# Sequence variants of a minibinder against a Kribbella immunity protein 35 domain-containing protein

The target was an immunity protein 35 domain-containing protein from Kribbella.

Target sequence: MSVTEARTVLAAWLAQHSVAPDTWTPEALQGWHTSHAEEWIVFTSPGNANRLFLVADSNVFSFAPSELSLAKAVRAAREEGQR

Starting binder sequence: PVDFLVRRIDEEELLRFIREFFRAKGLPGEGGTLNDEEMDIIHEGFREFARKYVDRLAAKYGITLNPSERLQVIDYVLVILIRIFLGLTKFRRN

A model of the two together, with the target as the first chain:
């Protein structure tokens, strides 16, 4: 999955989970940092944020790093997506 | 008080911590793939630092945080640490 495709998936997810859904577009995410963790694309906001986001295919997994390490979050996201 | 402290997080200090942490642990500064165990070790080091950093930051400004507020600020610090870490490892694979 490309970063561009992942931005579209994440923007739609954030729009569904936000009080201001009209602000979440793929263009709004172009400045976000991206990296890879196995099959997941990891998004971090360039501004202040307290969560990380994993994207693969059409699935988004959001987590707080005080609760899960990145490695554990990948395993949890994979297990949730297999159901 | 969460927003006040978050605006005052010093990213240069966080970068200095990460550099020292990599040096002390013998971690690669660039290019390597880390396994789950190595990632957990790094993450626990980041959590320990973030807790101490947040307590020091709050004390500096005379702010008392309840447990929920403290955890929120810790999570903001941790996200910045992870962002810096991921940028330094250059996991740019398209």
């Amino acid at each position: 999955m490309s970063v561009t495709e992942a931005r579209t998936v994440l923007a739609a997810w954030l729009a569904q989970h936000s009080v201001a859904p009209d602000t979440w577009t793929p263009e709004a995410l172009q400045g976000w940092h991206t990296s890879h963790a196995e099959e997941w694309i990891v998004f971090t906001s360039p501004g202040n944020a307290n969560r990380l986001f994993l994207v693969a295919d059409s699935n988004v997994f959001s987590f707080a790093p005080s609760e899960l390490s990145l490695a554990k979050a990948v395993r949890a996201a994979r297990e949730e997506g297999q159901r | 008080p969460v927003d006040f402290l978050v605006r005052r997080i010093d990213e240069e200090e966080l970068l200095r911590f990460i550099r020292e942490f990599f040096r002390a642990k013998g971690l690669p500064g660039e290019g390597g793939t880390l396994n789950d165990e190595e990632m957990d070790i790094i993450h626990e080091g980041f959590r320990e630092f973030a807790r101490k950093y947040v307590d020091r930051l709050a004390a500096k400004y005379g702010i008392t945080l309840n447990p929920s507020e403290r955890l929120q600020v810790i999570d903001y610090v941790l996200v910045i640490l992870i962002r810096i870490f991921l940028g330094l490892t250059k996991f740019r694979r398209n």

All structures and all effects on binding were predicted computationally, and none was measured.

## D75V/V79Y

D75V/V79Y was predicted to weaken affinity for the target severely. In the starting binder, D75 on helix 4 hydrogen-bonded to the side chain and backbone of target S66, while V79, one turn along, lay against target A49, N50, R51, L52 and P65. The variant could not be placed reliably on the target. Lost hydrogen bonds and crowding by tyrosine were both plausible causes, but the paired changes did not separate them.

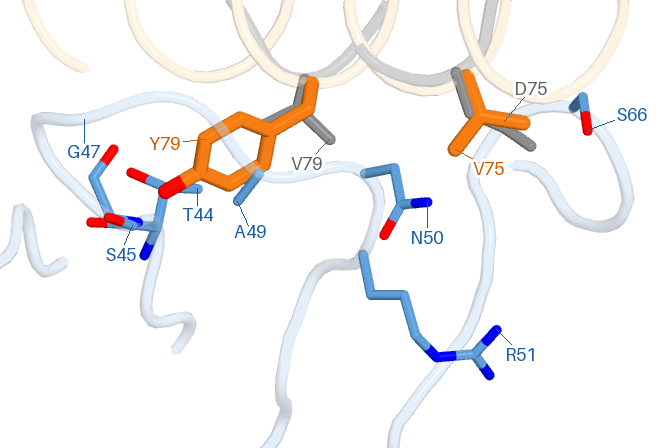
D75V/V79Y laid onto the earlier pose near target A49, N50 and S66, with old side chains in gray, new ones in orange and target residues in blue. Here and below, any dashes link polar atoms that lie close in one sampled model; the discussion ignores those that don't recur across predictions.

## Q72L

Taken alone, Q72L was expected to bind about as tightly as the parent sequence, meaning the best design up to that point. Both glutamine and leucine at this helix 4 position only grazed target N50, which suggested a site too peripheral for polarity to matter much. Q72 was retained.

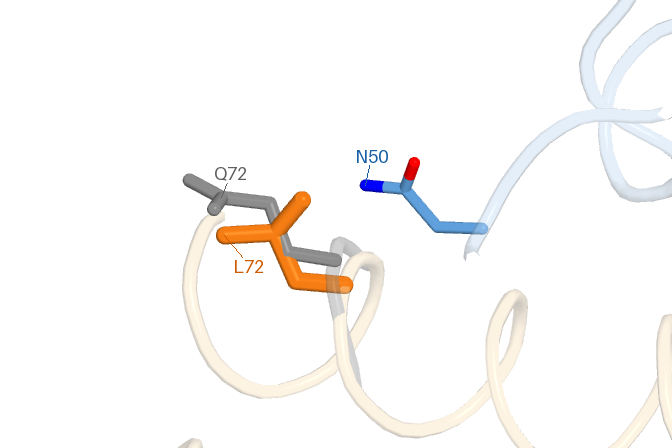
Q72L beside target N50.

## D75I

For D75I, computed affinity declined steeply from that of the parent sequence, and the change was discarded. No dependable binding geometry emerged. The branched hydrocarbon side chain of isoleucine cannot reproduce the hydrogen bonds from aspartate to target S66, so the change probably removed an anchor between helix 4 and that target loop.

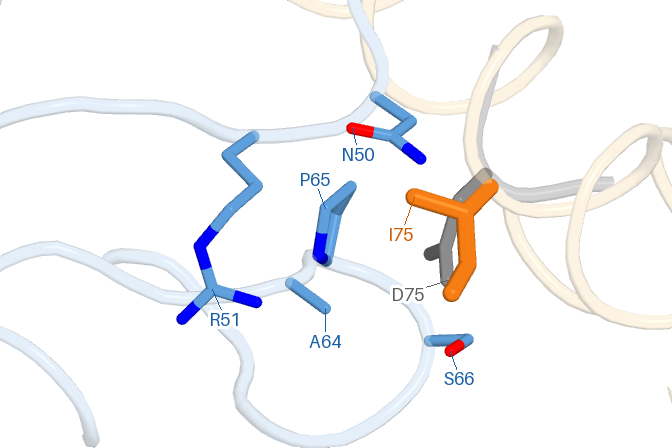
D75I laid onto the earlier pose, with target N50, P65 and S66.

## D75Y

In the model, the D75Y variant engaged the target far less strongly than the parent sequence did. Its position on the target was uncertain. Tyrosine can form hydrogen bonds, but its hydroxyl sits beyond a large ring and presumably could not stand in for the compact carboxylate next to target N50 and S66. The binder kept D75.

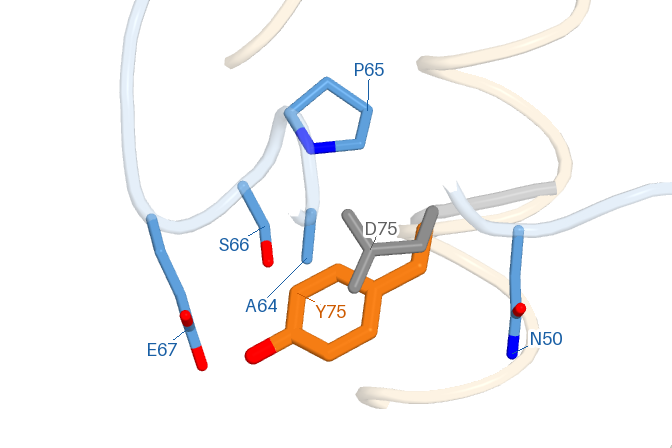
D75Y superimposed on the earlier pose, near target N50, S66 and E67.

## D75M

D75M was expected to lower affinity sharply and was also set aside. The prediction again failed to settle on a complex. Methionine is flexible and unbranched, so its failure alongside isoleucine and tyrosine pointed to the loss of aspartate's polar contacts with target S66, more than to any one awkward shape.

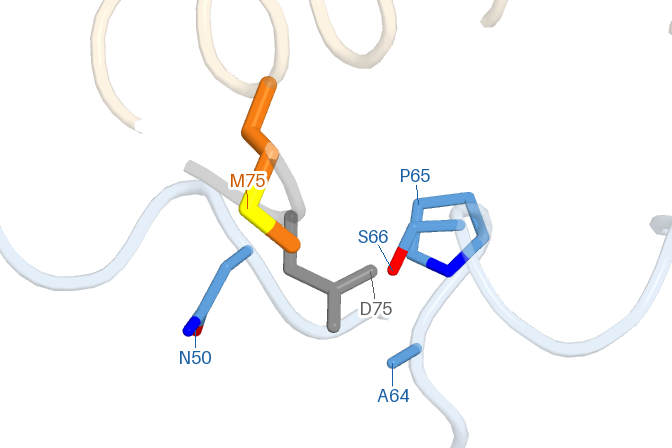
D75M with target N50, A64, P65 and S66.

## V6L/I80Q

V6L/I80Q left the binder about as potent as the parent sequence in predicted binding. On helix 1, leucine rested against target N48 as valine had, and position 80 on helix 4 made no lasting target contact with either side chain. Binder V79 gained contact with target T44, while binder Y76 lost target N50 and binder R83 lost its hydrogen bonds to the backbone of target S45 and P46. Neither change was carried forward.

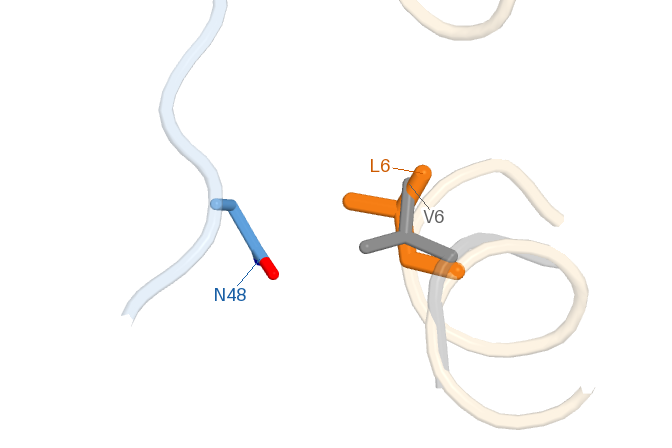
V6L beside target N48, with the old binder laid onto the new pose.

## R47A

R47A was predicted to leave affinity essentially as it was. Shortening this helix 3 side chain removed a hydrogen bond to the backbone of target P65. The bond from binder D40 to target S69 and the packing of binder H43 against target P65 also disappeared, as did a close approach between the like charges of binder D36 and target E38. Relief of that repulsion may have offset the losses, or the lost contacts may have contributed little. R47 was retained.

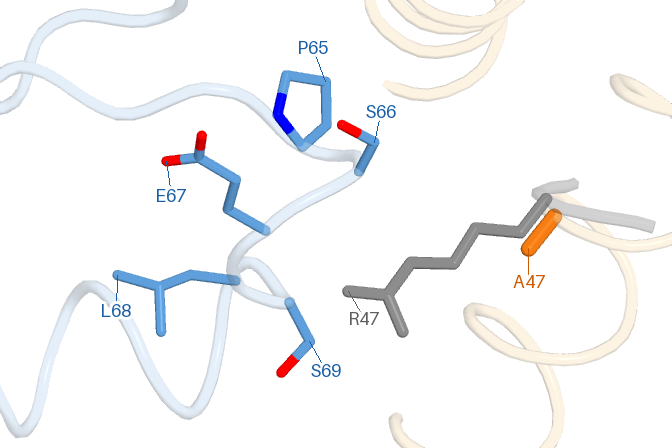
R47A near the target segment from P65 to S69.

## D40E/F85L

Taken together, D40E/F85L gave a variant expected to bind more tightly, and it became the parent sequence. On helix 3, E40 preserved the hydrogen bond to target S69 and also reached target K72, a suitable neighbor for a longer acidic side chain. Position 85 on helix 4 had no persistent target contact before or after.

Elsewhere, binder F91 gained contacts with target A37, L70 and A71, while binder R83 lost its bonds to the target backbone. The reach of glutamate offered one explanation for the gain, but neither change was tested alone.

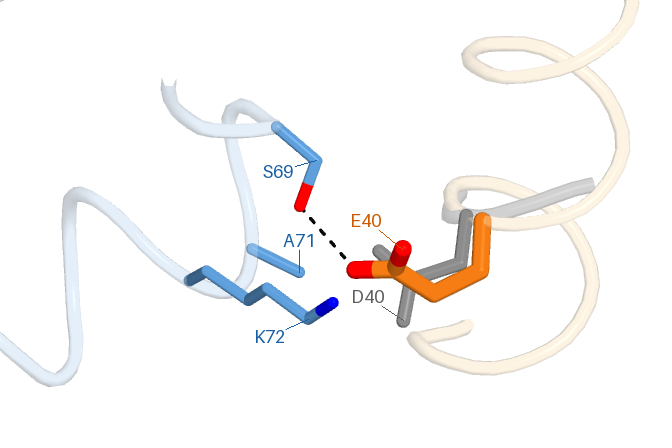
D40E with target S69, A71 and K72.

## Y76N

With Y76N, computed affinity improved over the parent sequence, and the change was carried forward. The helix 4 tyrosine had lain against target N48, A49 and N50 without hydrogen bonding. Asparagine still touched the first two and added hydrogen bonds to target N48 and the backbone of target A49.

Binder D3 also bonded to target N48, and binder R83 to target T44 and S45, although binder V6 and F91 lost some packing. A small amide appeared to suit this polar loop better than a bulky ring.

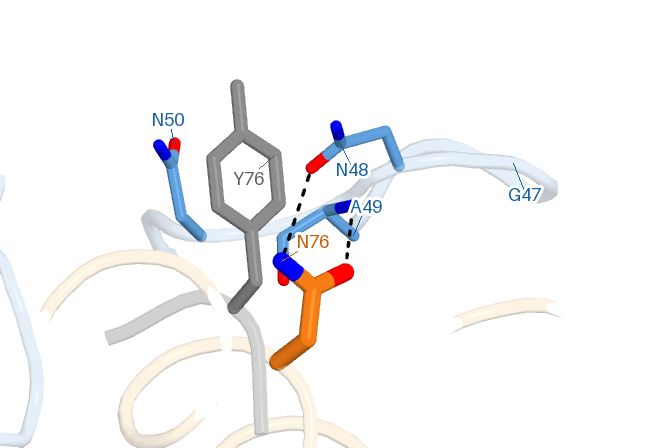
Y76N at target G47, N48, A49 and N50.

## H43Y

The H43Y variant was modelled as engaging the target about as strongly as the parent sequence did. On helix 3, tyrosine preserved histidine's hydrogen bond to the backbone of target P65 and its contact with target S69, while packing shifted from target P65 to L68. Binder D75 and V79 lost some packing. The two rings seemed to fill much the same role, and H43 stayed.

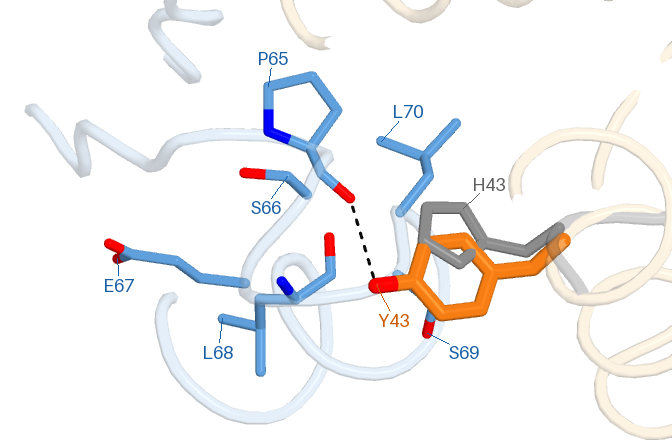
H43Y with target P65, L68 and S69.

## N76L

N76L was expected to lower affinity for the target and was not adopted. Leucine, similar in size to asparagine, still touched target N48 and A49 but could hydrogen-bond to neither. Binder R83 lost its bonds to target T44 and S45, and binder V79 its contact with target A49. This suggested that asparagine's advantage over tyrosine came from its polar group as well as any benefit of smaller size.

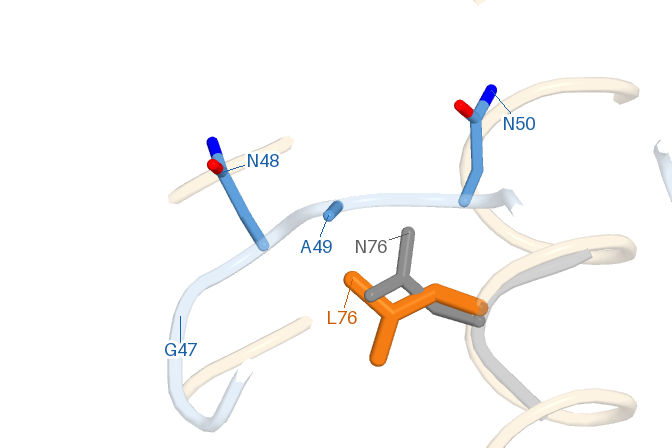
N76L beside target N48 and A49.

## E40D/D75S

E40D/D75S rendered the binder far less potent than the parent sequence in predicted binding. D40 kept the hydrogen bond to target S69 but gave up the packing and salt bridge that E40 made with target K72 in the parent model. S75 touched only target N50, losing P65 and the bonds to S66, and binder R83 again lost its hydrogen bonds.

Serine was probably too short to replace aspartate, although the simultaneous reversal at position 40 prevented assigning the whole decline to it. Both changes were dropped.

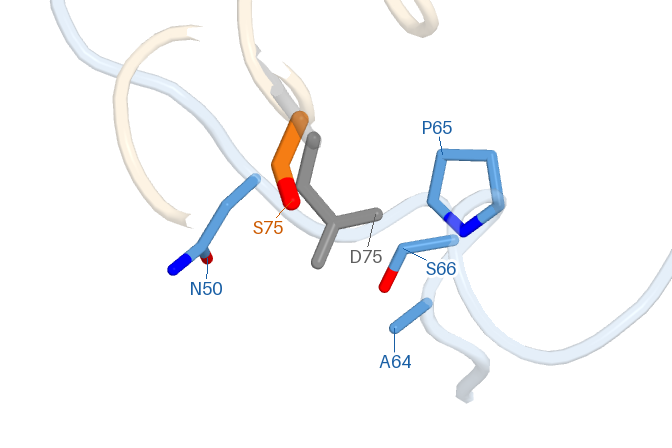
D75S with target N50, P65 and S66.

## R83L

R83L left predicted affinity about where it was. Leucine on helix 4 packed against target H33 and T44, whereas arginine had touched H33 and hydrogen-bonded to T44 and the S45 backbone. Nonpolar contact apparently sufficed here, which made the loss of these bonds an unlikely sole cause of the declines in other variants. The parent sequence kept R83.

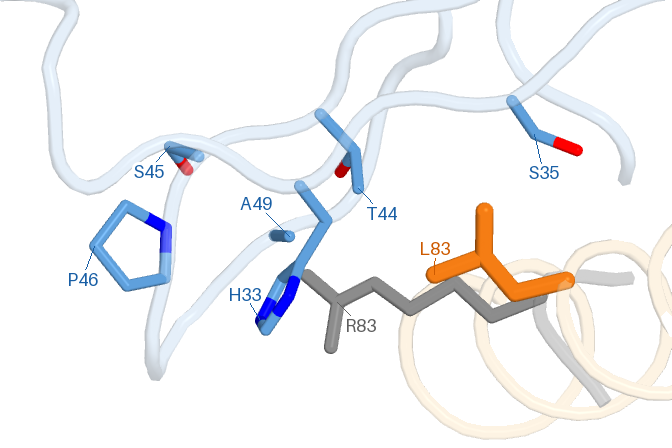
R83L near target H33, T44 and S45.

## F91Y

On its own, F91Y was predicted to give tighter binding than the parent sequence, and it was carried forward. Despite its contacts in an earlier model, the phenylalanine in this binder loop had no stable hold on the target in the parent. Tyrosine settled against target A37, E38, A71 and V74. Its hydroxyl may have suited the partly polar edge of this patch, but no hydrogen bond was seen, so steadier packing was the likelier explanation.

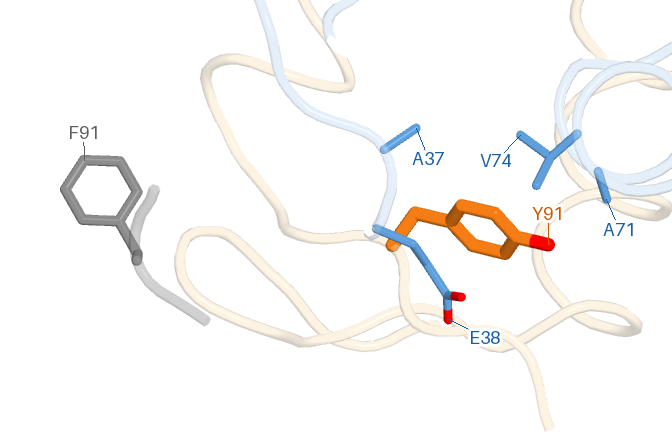
F91Y with target A37, E38, A71 and V74, the old binder laid onto the new pose.

## V79W

Computed affinity for V79W fell far below that of the parent sequence, so V79 was retained. Valine on helix 4 had fitted among target T44, A49, N50, L52 and P65. Tryptophan reached target H33 but lost N50 and P65, while binder D75 lost packing against target S66 and binder R83 lost its hydrogen bonds. The indole was probably too large for the site and disturbed the neighboring contacts.

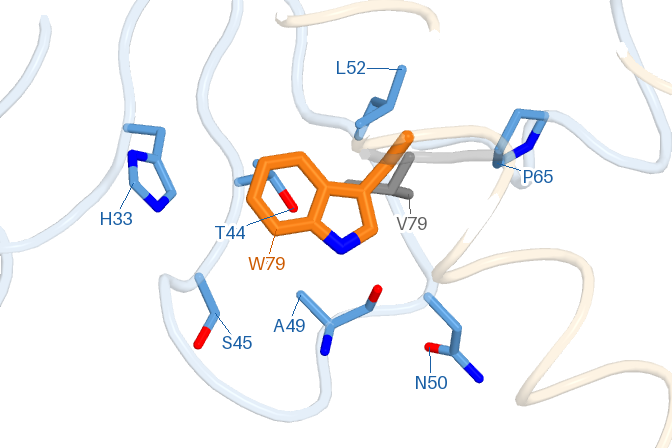
V79W among target H33, T44, A49, L52 and P65.

## L86R

The L86R variant was predicted to engage the target much less strongly than the parent sequence did, and was rejected. Leucine on helix 4 had contacted target S35 and L70. Arginine exchanged these contacts for a hydrogen bond to the backbone of target H36, while binder Y91 lost target V74 and binder R83 its bond to target T44. The new bond apparently did not repay the cost of placing a charge at a partly hydrophobic site.

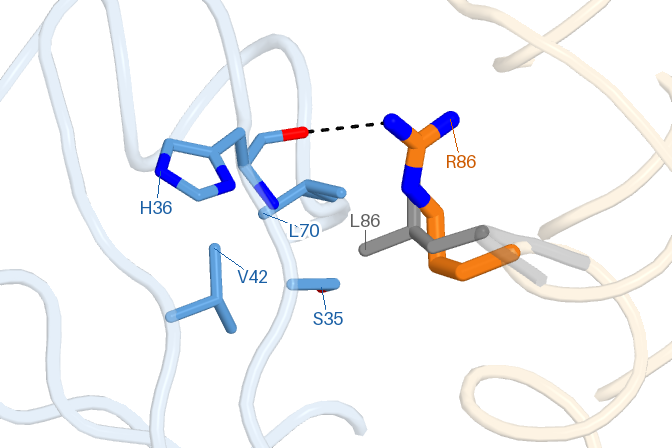
L86R with target S35, H36, V42 and L70.

## D36L/N76T

D36L/N76T was expected to reduce affinity greatly, and neither change was kept. On helix 3, L36 touched target E38 and A71 but forfeited aspartate's salt bridge with target R75. On helix 4, T76 still touched target N48 but lacked asparagine's hydrogen bonds to that loop, and binder D3 and R83 lost theirs as well. Polar contacts thus disappeared at both changed sites, and the share due to each remained unresolved.

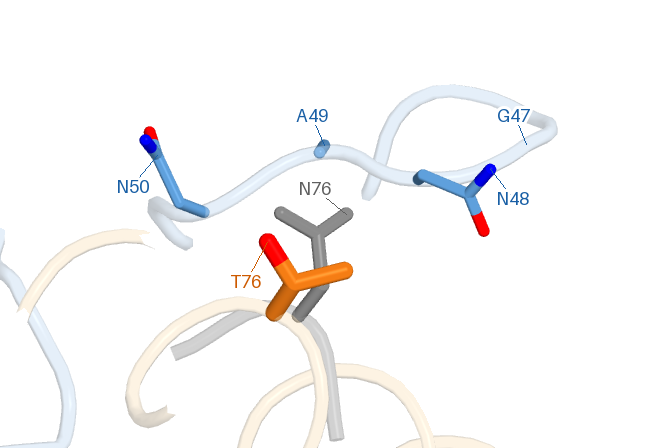
N76T near target G47, N48, A49 and N50.

## Final design and preferences of the target

The best design combined D40E/F85L, Y76N and F91Y. It ranked far above the starting binder in predicted binding, and its interface was modelled with confidence.

Final binder sequence: PVDFLVRRIDEEELLRFIREFFRAKGLPGEGGTLNDEEMEIIHEGFREFARKYVDRLAAKYGITLNPSERLQVIDNVLVILIRILLGLTKYRRN

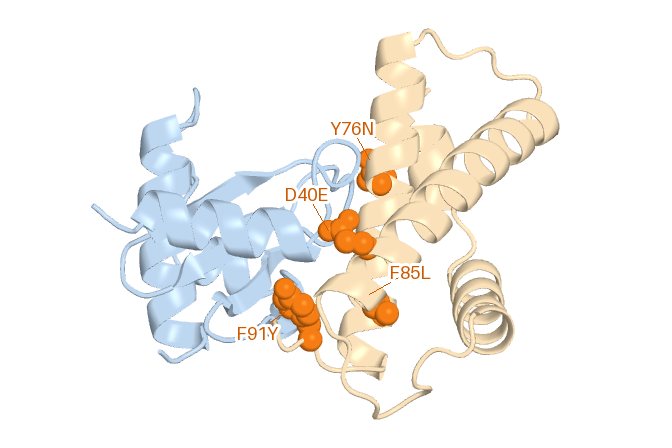
The final complex, with the target in pale blue, the binder in pale orange and the side chains changed by D40E/Y76N/F85L/F91Y as orange spheres.

The predictions favored an interface carried by binder helix 4, with short polar side chains facing the target's loops: aspartate at 75 for target S66, and asparagine at 76 for target N48 and A49. Beside these, they favored a compact valine at 79 against target L52 and P65, and leucine at 86 against target S35 and L70. Tyrosine at binder loop position 91 extended the packing to target A37 and V74. Acidic residues at binder 36 and 40 complemented target R75 and K72, although that evidence came only from paired changes.

Binder positions 6, 43, 47, 72, 80 and 83 tolerated the changes tried, without gain. The predictions argued against replacing the aspartate at 75, removing the amide at 76, placing a large aromatic ring at 79, or introducing a long, charged side chain at 86.